# Fitting an antibody Fv to an ABM domain-containing protein

An arginine on a strand near the target's C-terminus marks this site, where both antibody chains meet it. The target is an ABM domain-containing protein from Actinomycetes, and the sequence shown may be a single domain of it. Every structure and ranking here reflects how a structure prediction model sees the interface, and none comes from an experiment.

Target sequence: MIAEHVDLTLRPGAGDELAEAFTEIRDLLLSAQGCLDASLSRSVDHDDTYLLRAVWDRLEDHTDVFATSDAGARVRELIQPLCADVPRVVHYEV

Starting Fv: VH: EVQLVQSGAEVKKPGESLKISCKGSGYKFFFSYIGWVRQMPGKGLEWMGIIELYFNVIRYSPSFQGQVTISADKSITTAYLQWSSLKASDTAMYYCARADPEGGGYAFDLWGQGTLVTVSS VL: DIVMTQTPLSSPVTLGQPASISCRSSQSLLDSDGDNYLSWLQQRPGQPPRLLIYEASNRFSGVPDRFSGSGAGTDFTLKISRVEAEDVGVYYCMQIVQSPYTFGGGTKVEIK

Binder residues carry H: for the heavy chain or L: for the light chain, and target residues have no prefix. Numbering runs sequentially along each chain, without an antibody numbering scheme. Each design is made from, and compared with, the best one so far, called the parent sequence.

At the start, that arginine, Arg88, lies against H:Tyr106 and L:Tyr37 and hydrogen-bonds to the backbone of L:Ile96. CDR-H2 covers the neighboring Val86, Pro87 and Val89 and reaches the helical residues Arg76 and Ile79, while H:Arg59 forms a salt bridge with Asp85.

## The aromatic tip of CDR-H2

Design 1 combines H:p.Tyr54Trp in CDR-H2 with H:p.Tyr106Phe in CDR-H3. It ranks worse than the starting sequence, and neither mutation is kept. H:Tyr54 hydrogen-bonds to His62, rests against Ala67 and Arg76, and bonds to Arg76 through its backbone. Tryptophan lies against Phe66 and Ala67 and gives up those hydrogen bonds. H:Phe106 still meets Arg88, and L:Tyr101 gains a bond to Asp85. The losses at H:54 are the likelier cause, although the paired mutations cannot be separated.

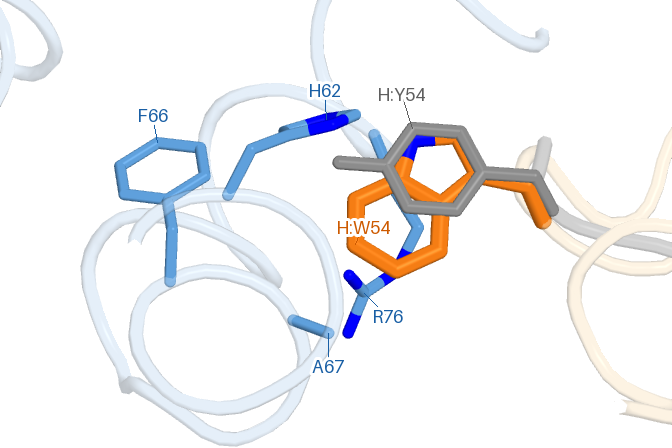
H:p.Tyr54Trp beside His62, Phe66, Ala67 and Arg76, with the old side chain in gray, the new one in orange and target residues in blue. Throughout, dashed lines are the polar contacts of just the one model drawn; the text counts only contacts that most of the models share.

Design 2 makes a single mutation, H:p.Phe55Leu, and comes out far behind in the prediction. The phenylalanine ring sits in a largely nonpolar pocket formed by Val6, Arg76, Ile79, Pro87 and Val89. Leucine reaches only Pro87. Next door, H:Tyr54 leaves Ala67 and Arg76 for Val89, and a new contact between H:Ile50 and Val86 does not compensate. Being hydrophobic is apparently not enough here: the longer, flatter ring seems to fill the pocket and keep its neighbor in position.

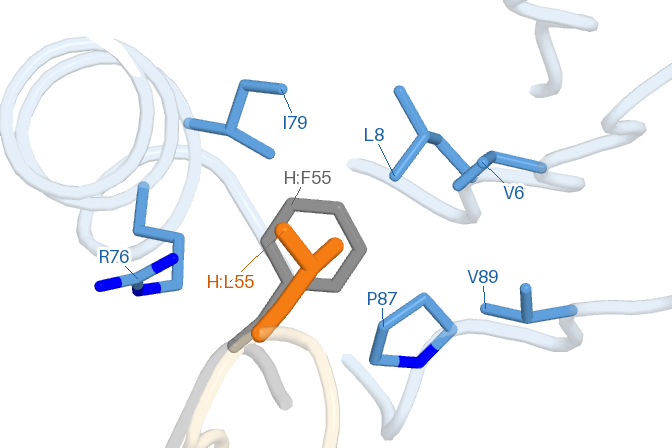
H:p.Phe55Leu among Val6, Leu8, Arg76, Ile79, Pro87 and Val89.

## The rim at His46 and His91

Design 3 pairs H:p.Glu102Gln in CDR-H3 with L:p.Ser32Tyr in CDR-L1. It ranks about level with the parent sequence and is not carried forward. H:Glu102 only grazes His91, and glutamine is similarly loose beside Val90 and His91. At L:32, tyrosine keeps the contact with His46 but loses serine's hydrogen bond to it. Removing a charge and adding bulk with so little net effect suggests a tolerant rim.

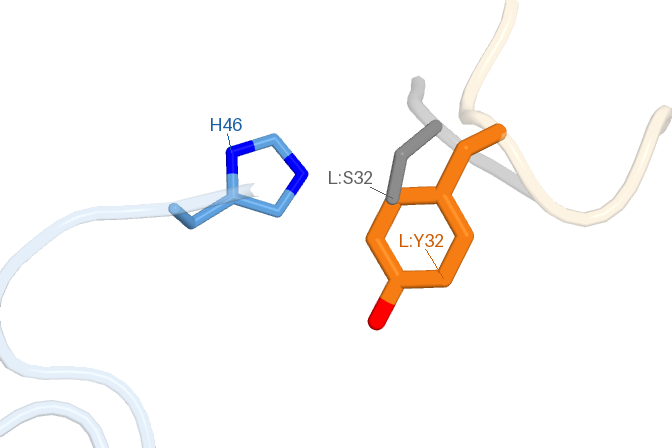
L:p.Ser32Tyr next to His46.

## The loop around Val86

Design 4 introduces H:p.Tyr33Ile in CDR-H1 and H:p.Val57Ile in CDR-H2. The ranking is essentially unchanged, so the parent sequence stays. H:Tyr33 lies on Val86 and hydrogen-bonds to the backbone of Pro87 and Val89, whereas isoleucine merely brushes Val86. H:Ile57 covers the same residues as valine: Gln80, Cys83, Val86 and Pro87.

Elsewhere, H:Ile50 meets Val86, H:Tyr106 bonds to the Val89 backbone, and the L:Ser99 backbone bonds to Asp85. H:Arg59 stops packing against Asp85, and L:Ser32 loses its bond to His46. These gains and losses may cancel, or the tyrosine at H:33 may matter less than its contacts imply.

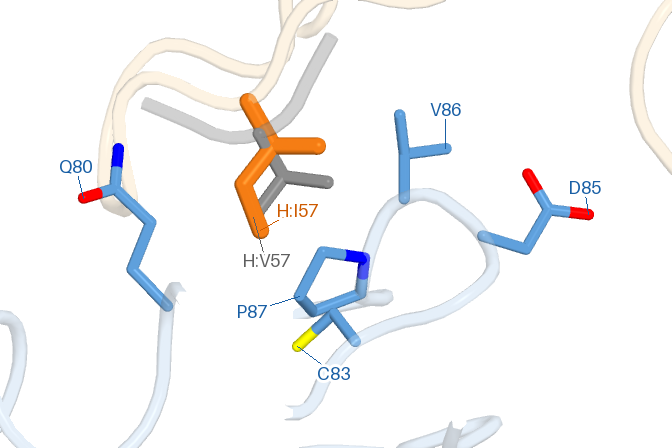
H:p.Val57Ile with Gln80, Cys83, Asp85, Val86 and Pro87.

With H:p.Ile50Leu and H:p.Val57Gly, both in CDR-H2, design 5 ranks far worse. The model cannot place this Fv on the target with confidence, so there are no new contacts to interpret. In the parent sequence, H:Ile50 hardly reaches Val86, while H:Val57 is well seated against the target's loop. Glycine removes that side chain and makes the backbone more flexible, which is a plausible cause, though the leucine may contribute.

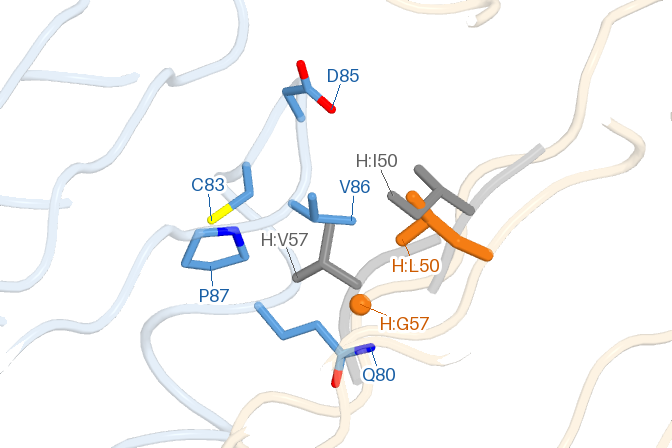
H:p.Val57Gly and H:p.Ile50Leu near Gln80, Cys83, Asp85, Val86 and Pro87.

## The Arg88 strand and the adjoining pocket

Design 6 carries H:p.Tyr106Trp alone and comes out roughly even with the parent sequence, which is retained. The larger ring keeps the contact with Arg88 and extends to Val89. H:Tyr33 also settles against Pro87, while L:Ser32 loses its hydrogen bond to His46. Tryptophan fits here, but its extra surface brings no clear predicted benefit by itself.

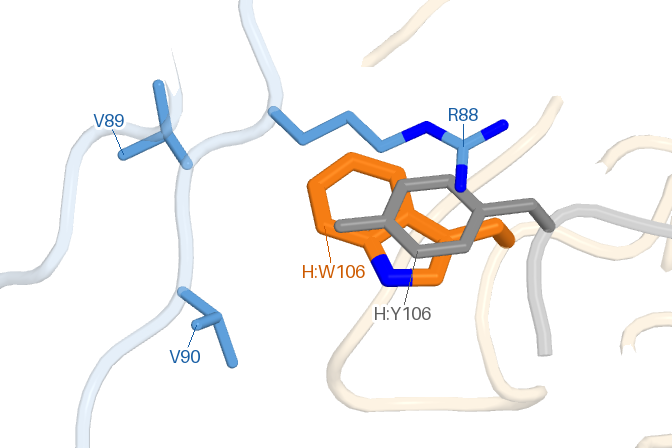
H:p.Tyr106Trp alongside Arg88, Val89 and Val90.

Design 7 joins H:p.Phe31Arg in CDR-H1 to H:p.Phe55Val and falls far behind in the prediction. No reliable binding arrangement emerges. In the parent sequence, H:Phe31 rests on the helical residues His62 and Thr63, and arginine replaces that ring with a flexible, charged chain. Valine is shorter still than the leucine of design 2, so an underfilled pocket at H:55 could explain much of the decline, but the share of each mutation is unknown.

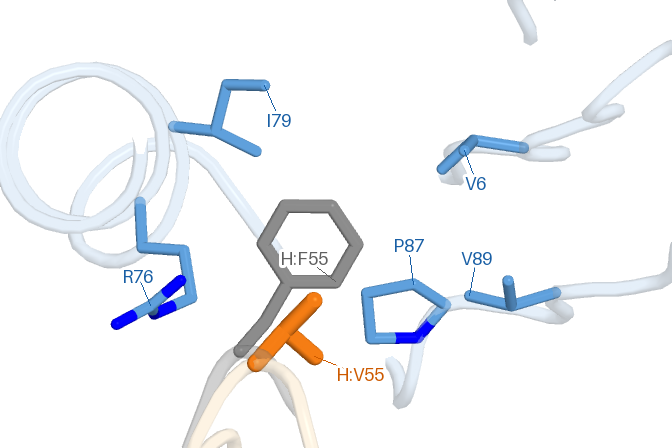
H:p.Phe55Val laid onto the pose of the parent sequence, with Val6, Arg76, Ile79, Pro87 and Val89.

Design 8 combines H:p.Tyr106Trp with L:p.Ile96Tyr in CDR-L3. It ranks better, and both mutations enter the parent sequence. H:Trp106 again covers Arg88 and Val89, and L:Tyr96 keeps the backbone hydrogen bond that isoleucine makes to Arg88. The other gains appear further along CDR-L3, where L:Ser99 bonds to Asp85 through both backbone and side chain, and L:Tyr101 bonds to Arg88.

Since design 6 differs only at L:96, that tyrosine appears to make the difference, perhaps by positioning its loop against the target. Whether it would help without H:Trp106 is untested.

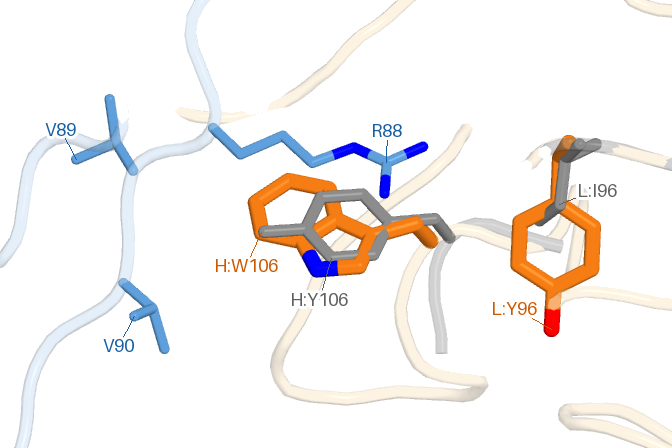
H:p.Tyr106Trp and L:p.Ile96Tyr with Arg88, Val89 and Val90.

## His62 and the stretch from Asp85 to Pro87

Design 9 applies H:p.Tyr33Trp and H:p.Tyr54Gln. It ranks far worse than the new parent sequence, and both are dropped. H:Trp33 keeps Val86 and the bond to the Pro87 backbone and now touches Arg88, but it loses the packing against Pro87 and the bond to Val89. H:Gln54 still bonds to His62, yet trades Ala67 and Arg76 for Val89. L:Tyr101 loses its bond to Arg88, while H:Phe31 gains His91. Glutamine seems to reproduce only the polar role of H:Tyr54, and the bulk at H:33 may also disturb the surroundings of Arg88.

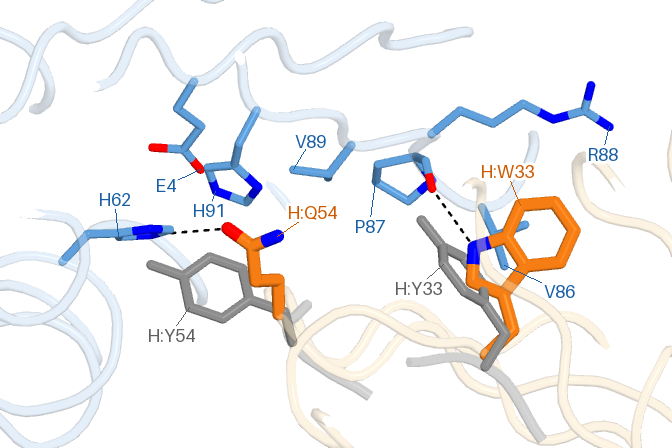
H:p.Tyr54Gln and H:p.Tyr33Trp with Glu4, His62, Val86, Pro87, Arg88, Val89 and His91.

Design 10 applies L:p.Asp33Asn in CDR-L1 and L:p.Ser99Thr in CDR-L3. It comes out ahead in the prediction and becomes the parent sequence. Threonine preserves serine's hydrogen bonds to Asp85 and, with its extra methyl group, also packs against that residue. H:Arg59 gives up its packing against Asp85, and H:Val57 loses Gln80.

Neither residue at L:33 makes a lasting contact with the target. The closer fit at L:99 is the visible explanation, but removing a negative charge could also help against this acidic protein, so the credit stays with the pair.

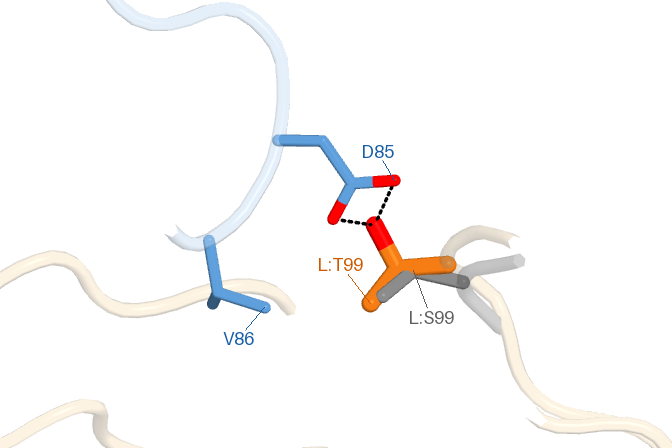
L:p.Ser99Thr beside Asp85 and Val86.

In design 11, the only mutation is H:p.Tyr33Gln. It ranks better and is carried forward. In this parent sequence, H:Tyr33 lies on Val86 and hydrogen-bonds to the Pro87 backbone, and glutamine does the same. The contacts therefore do not explain the gain. A slimmer, more flexible hydrogen-bond donor may fit more easily, and the result agrees with the hint from design 4 that this position can do without a ring.

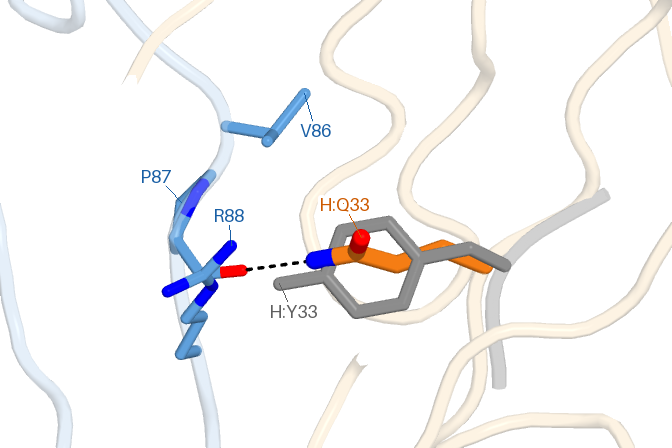
H:p.Tyr33Gln with Val86, Pro87 and Arg88.

## CDR-H3 opposite Arg88

Design 12, H:p.Trp106Asp, comes out behind the parent sequence. Aspartate stays against Arg88 and forms a salt bridge with it, and H:Glu102 gains a hydrogen bond to the His91 backbone. However, the contact with Val89 disappears, as does the bond from L:Tyr101 to Arg88. A carboxylate must shed water to enter an interface, and the new charge pair probably fails to repay both that cost and the loss of the broad ring.

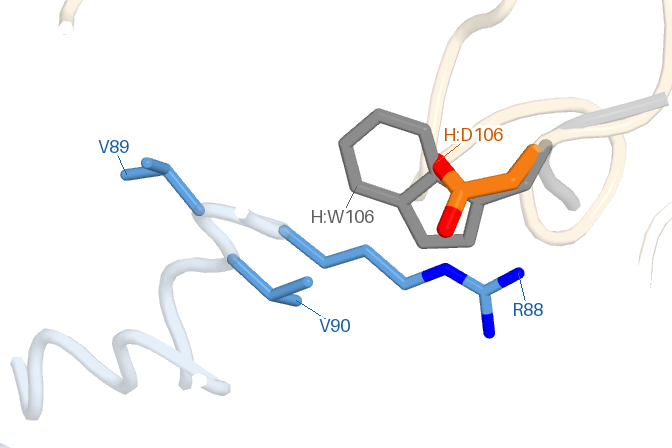
H:p.Trp106Asp facing Arg88, Val89 and Val90.

Design 13 places the longer acid at the same position, H:p.Trp106Glu, and ranks far worse, so tryptophan stays. Glutamate also pairs with Arg88, with the same losses at Val89 and L:Tyr101. A salt bridge from H:Lys28 to Asp64 and bonds from H:Glu102 to His91 do not rescue it. The contacts leave unclear why glutamate fares worse than aspartate. Together, the acids suggest that Arg88 is better served by an aromatic neighbor here than by an opposite charge.

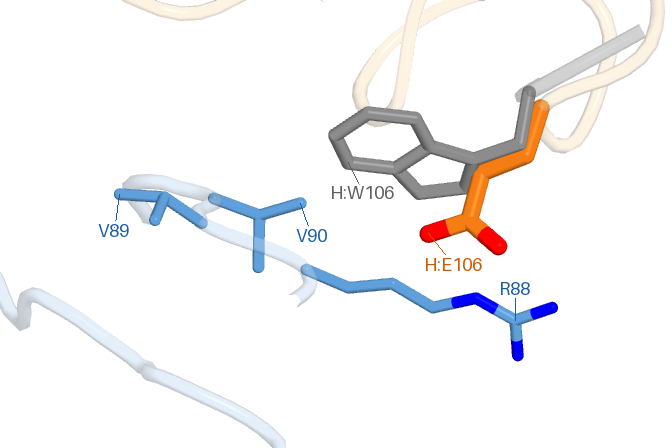
H:p.Trp106Glu facing Arg88, Val89 and Val90.

## The Ile79 pocket and the His62 helix

Design 14 brings together H:p.Phe55Asn and, in CDR-L1, L:p.Asp31Gly. It lands far behind in the prediction, and the model finds no dependable placement for the Fv. L:Asp31 only skims His46 in the parent sequence, whereas H:Phe55 fills its pocket. A small polar amide in that nonpolar space is the likelier problem, although glycine could also loosen CDR-L1.

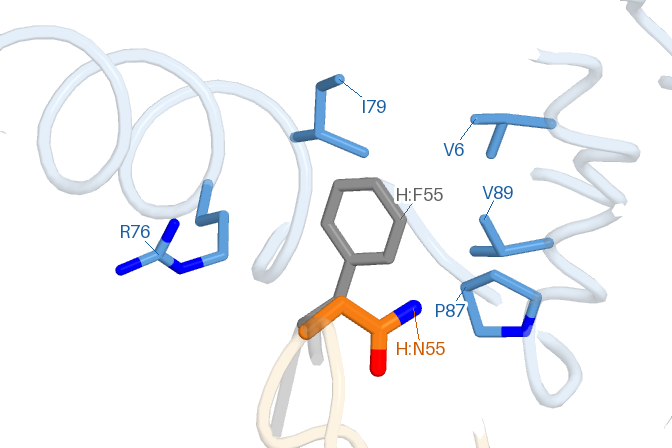
H:p.Phe55Asn laid onto the pose of the parent sequence, with Val6, Arg76, Ile79, Pro87 and Val89.

Design 15 makes H:p.Phe31Ser on its own. It ranks worse and is set aside. The ring in the parent sequence lies against His62, Thr63 and Val89, while serine makes only glancing contact with Val89 and His91. H:Tyr54 now packs against His62, but that seems insufficient to replace a side chain spanning helix and strand.

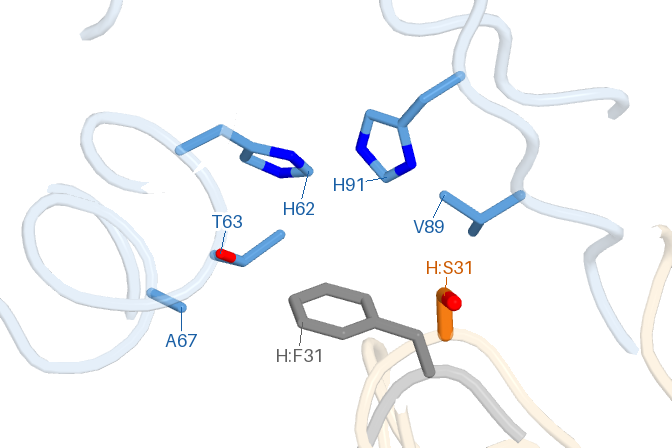
H:p.Phe31Ser near His62, Thr63, Ala67, Val89 and His91.

Design 16 combines H:p.Phe31Ser with H:p.Phe55Thr and ranks far worse, leaving the parent sequence unchanged. Serine again scarcely reaches the target, and threonine, like leucine earlier, retains only Pro87. H:Tyr54 loses its hold on Arg76 and lies against Glu4 and His62, while H:Ile50 replaces H:Val57 on Val86. The drop is larger than with serine alone, which points to an added cost from H:Thr55, probably because the pocket is left mostly empty.

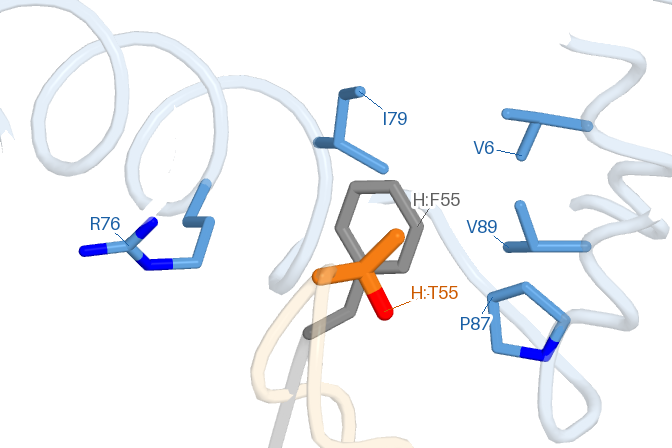
H:p.Phe55Thr among Val6, Arg76, Ile79, Pro87 and Val89.

## The whole interface

Design 11 is the best overall. It ranks far better than the start and has a confidently predicted interface. It carries H:p.Tyr33Gln, H:p.Tyr106Trp, L:p.Asp33Asn, L:p.Ile96Tyr and L:p.Ser99Thr.

Final Fv: VH: EVQLVQSGAEVKKPGESLKISCKGSGYKFFFSQIGWVRQMPGKGLEWMGIIELYFNVIRYSPSFQGQVTISADKSITTAYLQWSSLKASDTAMYYCARADPEGGGWAFDLWGQGTLVTVSS VL: DIVMTQTPLSSPVTLGQPASISCRSSQSLLDSNGDNYLSWLQQRPGQPPRLLIYEASNRFSGVPDRFSGSGAGTDFTLKISRVEAEDVGVYYCMQYVQTPYTFGGGTKVEIK

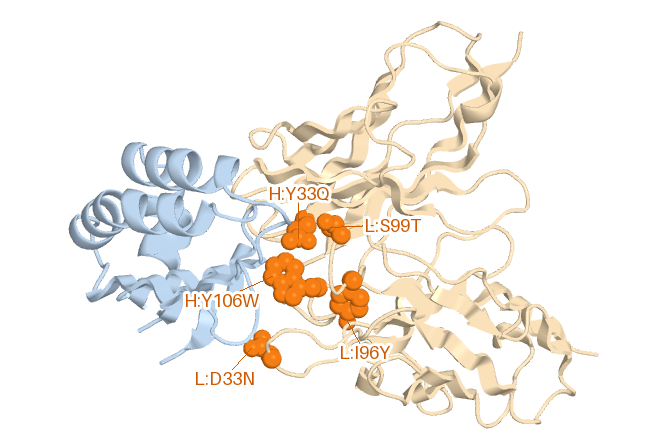
The final complex, with the target in pale blue, the binder in pale orange and the side chains that differ from the start as orange spheres.

Above all, the predictions favor phenylalanine at H:55, in the pocket formed by Val6, Arg76, Ile79, Pro87 and Val89. Every design that replaces it ranks far worse. They also favor phenylalanine at H:31, across His62, Thr63 and Val89. On the evidence of paired mutations only, H:54 is best left as a tyrosine linking His62 and Arg76, and H:57 as a branched nonpolar residue against the Val86 loop.

Around Arg88, the favored arrangement is an aromatic ring at H:106 with tyrosine at L:96, accompanied by hydrogen bonds from CDR-L3 to Arg88 and Asp85. Modest polar side chains suit the target's loop: glutamine at H:33 for the Pro87 backbone, and threonine at L:99, tested together with L:Asn33, for Asp85. The rim at H:102 and L:32 appears tolerant.

The predictions disfavor smaller side chains at H:55, serine at H:31, acids at H:106 and probably glycine at H:57. On this target, they reward keeping the nonpolar surfaces covered and adding hydrogen bonds around them over trading a ring for a salt bridge.